Target, an antibiotic biosynthesis monooxygenase from Pseudomonas: MNEVSPHAAASFTLLIAIESHPACRAELARHLGEYLERIRQHFGESQGCLGAELKLEPARLVGRLDWRRKEDWEMAWDCRHSGAELLGDSLMRLGARSIRFDSTASAA

Starting minibinder, 63 residues: QLYLKPLKIEYNKKSNTFTITFYDPNSKGFGRYAIRIARELLRLGISFVFKFIPKDEEEEEAQ

A model of the two together, with the target as the first chain:
Amino acid sequence: MNEVSPHAAASFTLLIAIESHPACRAELARHLGEYLERIRQHFGESQGCLGAELKLEPARLVGRLDWRRKEDWEMAWDCRHSGAELLGDSLMRLGARSIRFDSTASAA
Amino acid sequence: QLYLKPLKIEYNKKSNTFTITFYDPNSKGFGRYAIRIARELLRLGISFVFKFIPKDEEEEEAQ
Repeated sequence: MNEVSPHAAASFTLLIAIESHPACRAELARHLGEYLERIRQHFGESQGCLGAELKLEPARLVGRLDWRRKEDWEMAWDCRHSGAELLGDSLMRLGARSIRFDSTASAA
Repeated sequence: QLYLKPLKIEYNKKSNTFTITFYDPNSKGFGRYAIRIARELLRLGISFVFKFIPKDEEEEEAQ
């Protein structure tokens, strides 16, 4: 059972799930983990990122970011220094077959 | 500037999920296109799936 338990203070949770050939998982996990770490470093709690987690599931990799406010996520997503623009291209080049983006938001 | 044309665009009403499938994963600028689409869909609570079907997916099995 994979229960999604967002950070209690978070009003916006982003999930990035990657499916790939098993031989590609390690490099994909490294790249996704580096992205998550960059976000935590540039957008810590004072900037609205309340948590970041990489989970290695048997069939997929799941990155999770918890944001205090949706607007904090939007700022980070639009920031050129976050590396978000290149994330998709890098993951595809490294063998991702599917990249899923999910969000859960509390009522504004 | 490249025009990106997906192979297929699907919306699953039950899962509230938009899926875009491409053949050409090596196109430059694709990440920017993908990130802009994801931004708008996620703002609306709509899930987004990027799928890639490499043209040479069967090469690994042909060896």

The site lay where target helices, spanning K70 to R93, met the strand from R97 to S103. The binder set its first helix against this surface and paired its third strand with the target's. Below, F12, L14 and all residues numbered 70 or higher belong to the target, and the rest to the binder. Every structure and binding outcome was computed, and none was measured.

Trial 1 made T17D, S27N and R43M. T17 had hydrogen-bonded to R100, loop residue S27 had no steady partner, and R43 had formed a salt bridge with E74. The variant was flagged as probably looser than the start, the current lead. D17 gained a salt bridge to R100, but neutral M43 lost the one to E74, and L42 lost its backbone hydrogen bond to S103. The losses may have outweighed the gain.

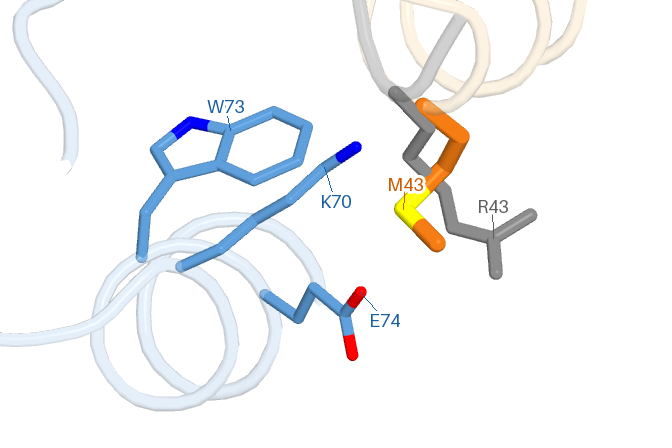
R43M beside target K70, W73 and E74, with the old side chain gray, the new one orange and target residues blue. Each close-up shows one of several predicted models, with close polar atoms joined by dashes; a bond that most other predictions lack is treated as absent in the text.

Trial 2 made F30Y, R39K and L42F in the helix. F30 had touched M92, R39 had paired with D78, and L42 had nestled among L14, W73 and F101. Predicted binding came out worse than the current lead's. K39 kept the salt bridge, but Y30 left M92, and the backbone bond at position 42 moved from S103 to K70. The bulkier ring may have shifted the helix.

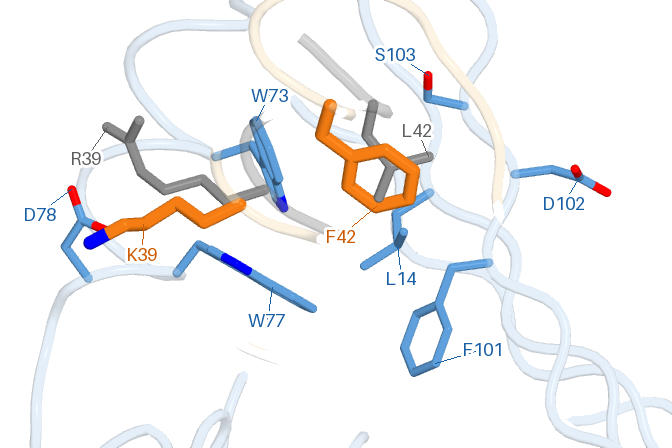
L42F and R39K with target L14, W73, W77, D78 and F101.

Trial 3 made F30V and L42K, replacing side chains that had met M92 and the W73 pocket. This variant was predicted to bind far worse. No reliable pose emerged, though burying a lysine charge among hydrophobic residues would plausibly be costly.

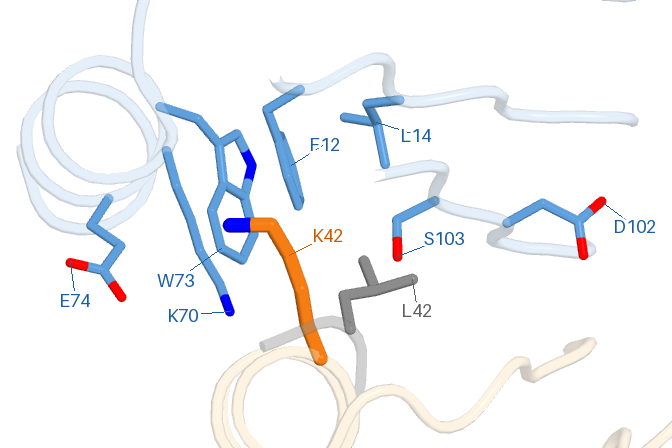
L42K, laid onto the earlier design's pose, near target F12, L14 and W73.

Trial 4 made V49P, F52Y and E57D. Strand residue V49 had leaned on R100, F52 had touched M92, R97 and I99, and loop residue E57 had grazed R97. With these swaps, the modelled association deteriorated sharply. The binder could not be placed with confidence. Proline lacks a backbone NH and may have distorted the pairing strand.

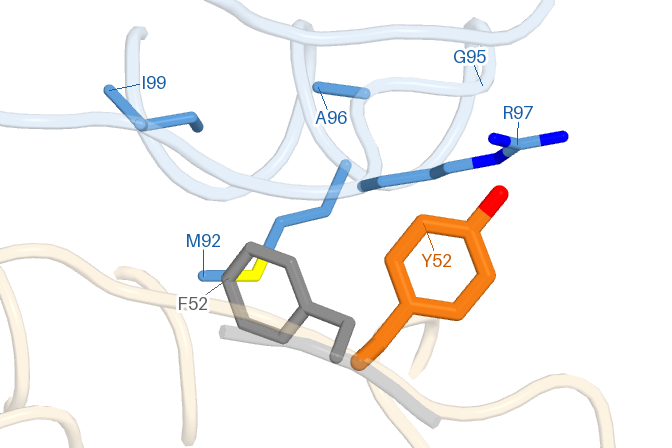
F52Y near target M92, R97 and I99.

Trial 5 made G31A and E60T. Helix residue G31 had a backbone hydrogen bond to D89, while E60 had no lasting contact. The computed outcome was flat for binding. A31 touched M92 as F30 let go of it, perhaps an even trade.

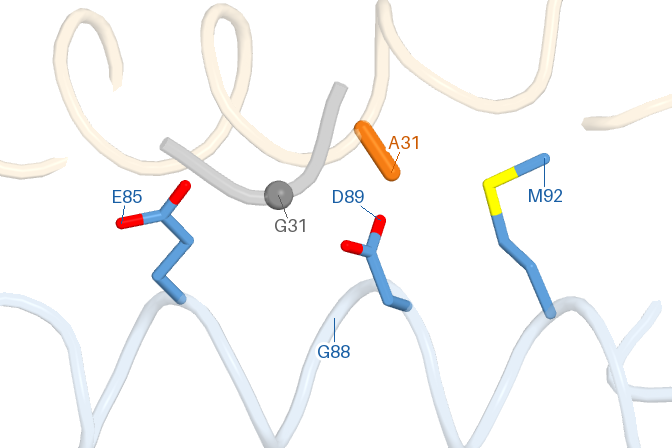
G31A with target G88, D89 and M92.

Trial 6 made F30L, I35Y and L42F. F30 had met M92, I35 had lain against W77, A84 and E85, and L42 had filled the W73 pocket. The variant was flagged as probably looser than the current lead. L30 kept M92, while Y35 lost A84 and hydrogen-bonded to D78. F42 again bonded to K70 instead of S103, suggesting an altered fit.

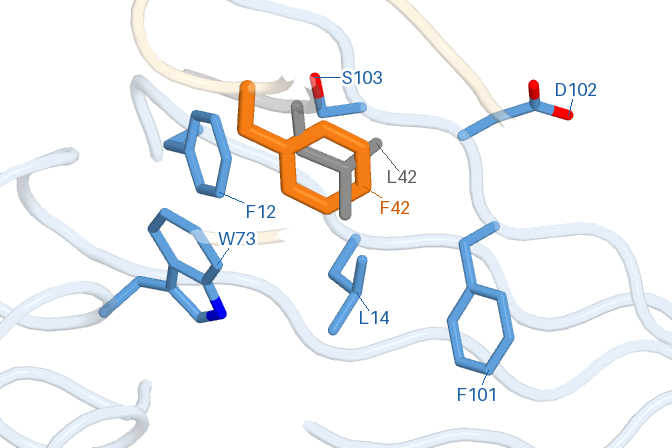
L42F among target F12, L14, W73 and F101.

Trial 7 made A38L and L42M, at neighbouring helix positions that had both touched F101. Against the current lead, the prediction was far worse. L38 reached W77 and M42 kept most pocket contacts, but F30 lost M92 and R32 lost E85. Added bulk at 38 may have levered that end of the helix away.

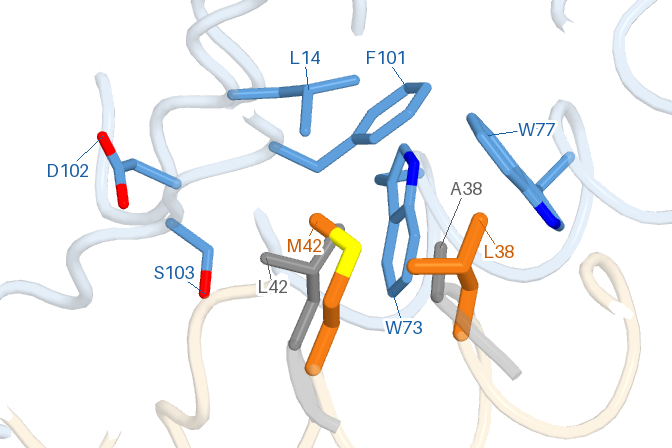
L42M and A38L with target L14, W73, W77 and F101.

Trial 8 made A38R, L42F and E60K. A38 had faced F101, L42 had sat in its pocket, and E60 had been free. This variant was expected to bind much more weakly. R38 still met F101, but I35 lost its backbone bond to W77, and R39 lost contact with that ring. A long, charged side chain probably suited this aromatic surface poorly.

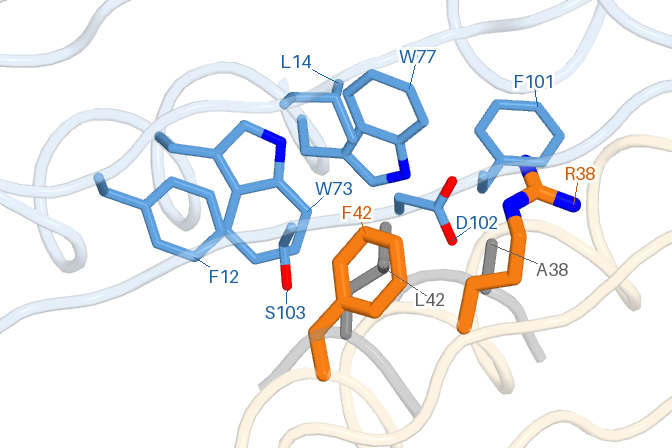
L42F and A38R with target W73, W77 and F101.

Trial 9 made I35M and F50I. I35 had touched W77, A84 and E85, while F50 had paired with I99 through its backbone. With these swaps, the modelled association improved, and the variant became the current lead. M35 reached G88 and F101 while keeping W77 and A84, and I50 added M92. Flexible methionine and strand-friendly isoleucine may have fitted more closely, though neither was tested alone.

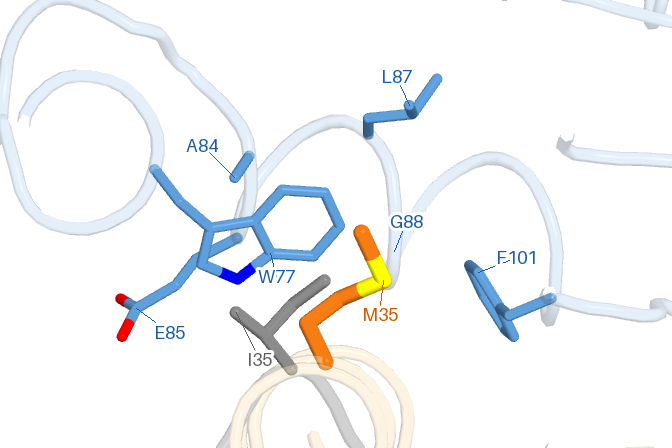
I35M with target W77, A84, G88 and F101.

Trial 10 made R39L, L42A and F52R. R39 had paired with D78, L42 had filled the pocket, and F52 had rested against M92 and R97. The computed outcome was negative for binding. L39 lost the salt bridge, and A42 no longer reached L14 or F101, both plausible costs. R52 kept the strand pairing.

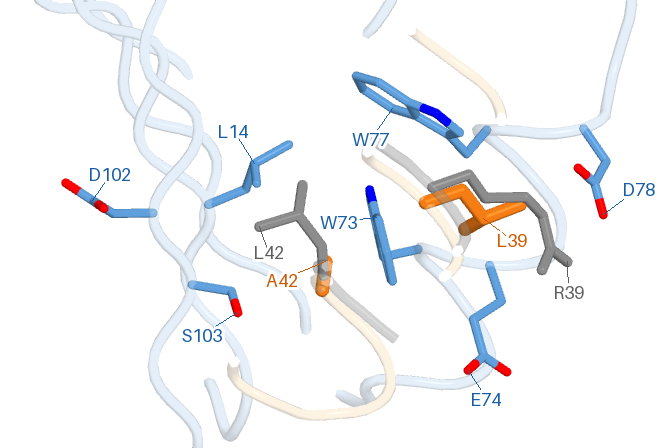
L42A and R39L with target L14, W73, W77 and D78.

Trial 11 made R32I, R43H and P54L. R32 had touched E85, R43 had met K70 and E74, and loop residue P54 had touched R97. The variant was flagged as probably indistinguishable from the current lead. I32 and L54 kept those contacts, and H43 hydrogen-bonded to E74, suggesting that another polar side chain could serve there.

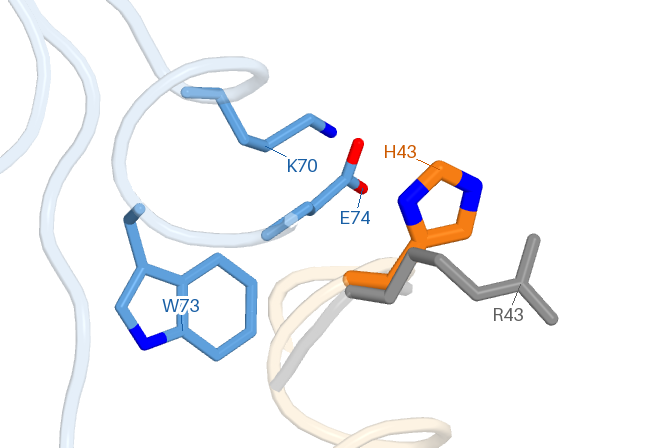
R43H with target K70, W73 and E74.

Trial 12 made R32S, R39N and L42N, replacing helix residues that had met E85, D78 and the pocket, respectively. Predicted binding came out far worse. N39 lost D78, and N42 hydrogen-bonded to S103 but left L14 and F101. The new polar bonds apparently could not replace a salt bridge and hydrophobic burial.

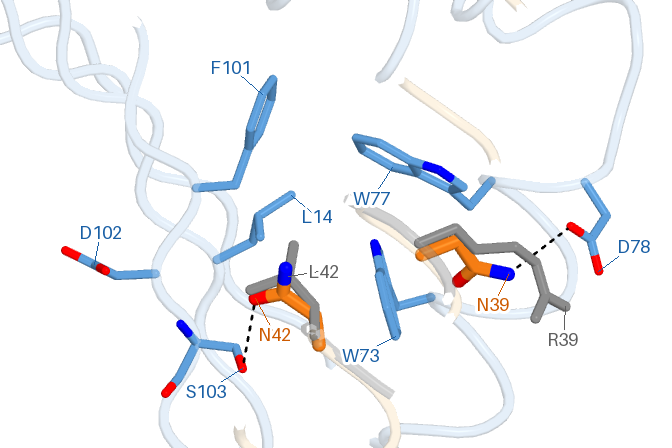
L42N and R39N with target L14, D78, F101 and S103.

Trial 13 made R43W, V49Y and F52V. R43 had touched E74, V49 had touched R100, and F52 had covered M92 and R97. This variant was predicted to bind worse. W43 spread across K70, E71, W73 and E74, and Y49 added I99, while the side chain at 52 lost R97. The contacts offered no clear explanation.

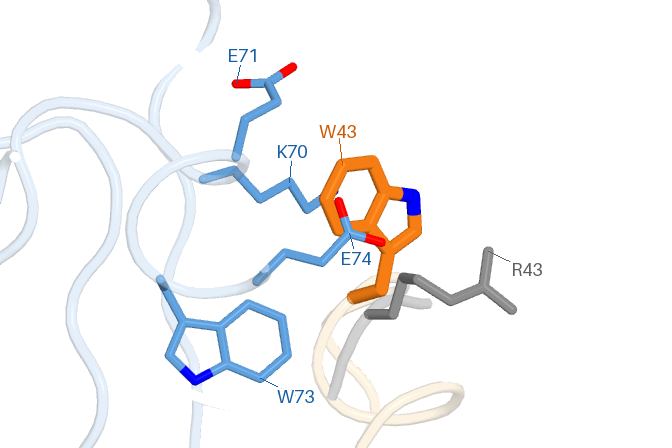
R43W with target K70, E71, W73 and E74.

Trial 14 made P25F, G31V and F48V. Loop residue P25 had no steady partner, G31 had skimmed G88, D89 and M92, and strand residue F48 had lain against F101. With these swaps, the modelled association improved, giving a new current lead. V31 settled against G88 and D89, V48 kept only the backbone pairing with F101, and F25 stayed free. M35 and R36 gained E85. The helix may have seated better, but no swap could be credited alone.

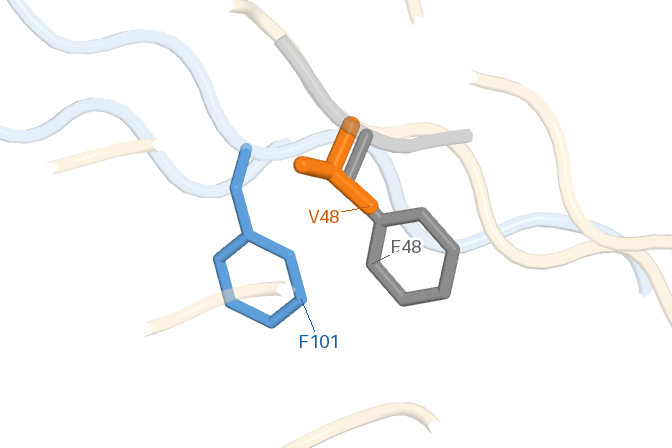
F48V beside target F101.

Trial 15 made R39Y, R43Y and S47G. The arginines had formed salt bridges with D78 and E74, and strand residue S47 had hydrogen-bonded to D102. The computed outcome was strongly negative for binding. These links all vanished, probably leaving the target's acidic patch poorly matched.

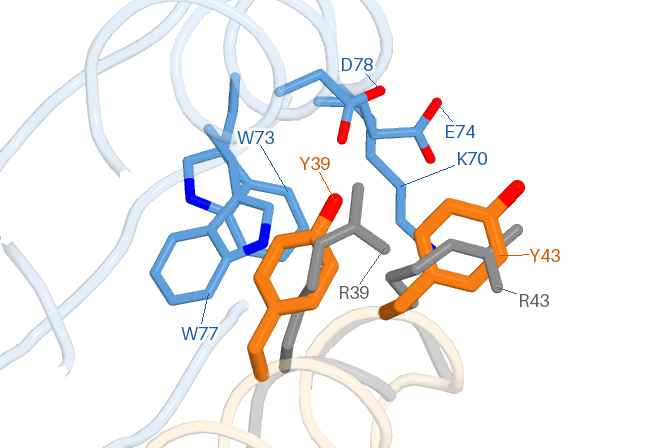
R39Y and R43Y with target W73, E74, W77 and D78.

Trial 16 made R39Y, V49A and I50K. R39 had paired with D78, V49 had touched R100, and I50 had backbone-paired with I99. The variant was flagged as probably far looser than the current lead. The binder took a different pose, with Y39 off D78 and neither A49 nor K50 in steady contact. Weakening helix and strand anchors together may have let it slip.

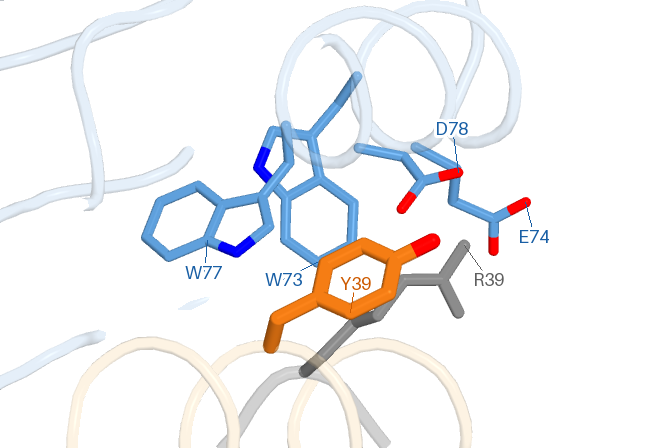
R39Y with target W73, E74, W77 and D78.

Trial 17 made L42F, R43M and V48F. L42 had touched W73, W77 and F101, R43 had paired with E74, and V48 had backbone-paired with F101. Against the current lead, the prediction was far worse. F42 reached F12 and L14 but lost S103, M43 lost the salt bridge, and M35 and R36 left E85. With F48 also against F101, crowding may have displaced the helix.

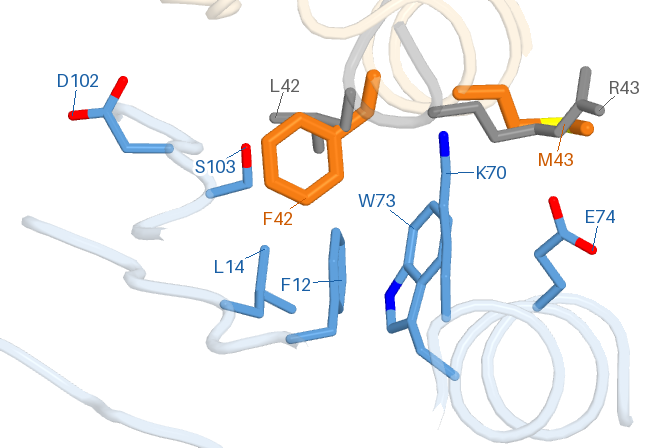
L42F and R43M with target F12, L14, W73 and E74.

Trial 18 made F18A, in the second strand, and N26L, in a loop. Neither original residue had held a steady contact. This variant was expected to bind about the same, so the current lead stayed. L26 gained M92 while F52 lost I99 and P54 lost R97, changes that may have cancelled.

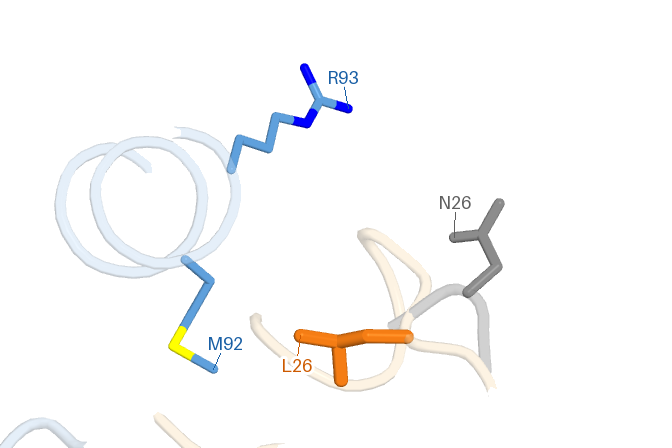
N26L near target M92 and R93.

The best design came from trial 14 and carried P25F, G31V, I35M, F48V and F50I. It was predicted to bind far better than the start, with a confidently modelled interface.

Final sequence: QLYLKPLKIEYNKKSNTFTITFYDFNSKGFVRYAMRIARELLRLGISVVIKFIPKDEEEEEAQ

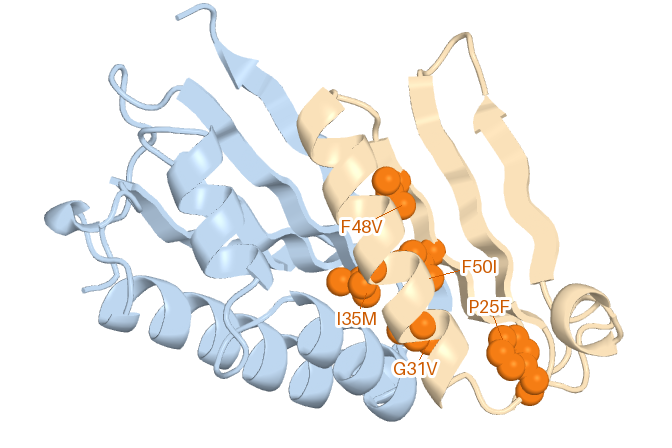
The final complex, with the target pale blue, the binder pale orange and side chains changed from the start as orange spheres.

For this target, the predictions favored a helix with leucine at 42 against W73 and F101, flexible methionine at 35 against W77, and a small residue at 38. They favored arginine at 39 for D78, and arginine or histidine at 43 for E74. Valine at 31 suited G88 and D89. Along the strand, they favored S47 for D102, then V48, V49, I50 and F52, with backbone pairing to F101, I99 and R97.

The predictions disfavored every tested replacement of L42 or R39, large residues at 38, and proline or lysine in the pairing strand. Because swaps always came in groups, each of these preferences remained an inference.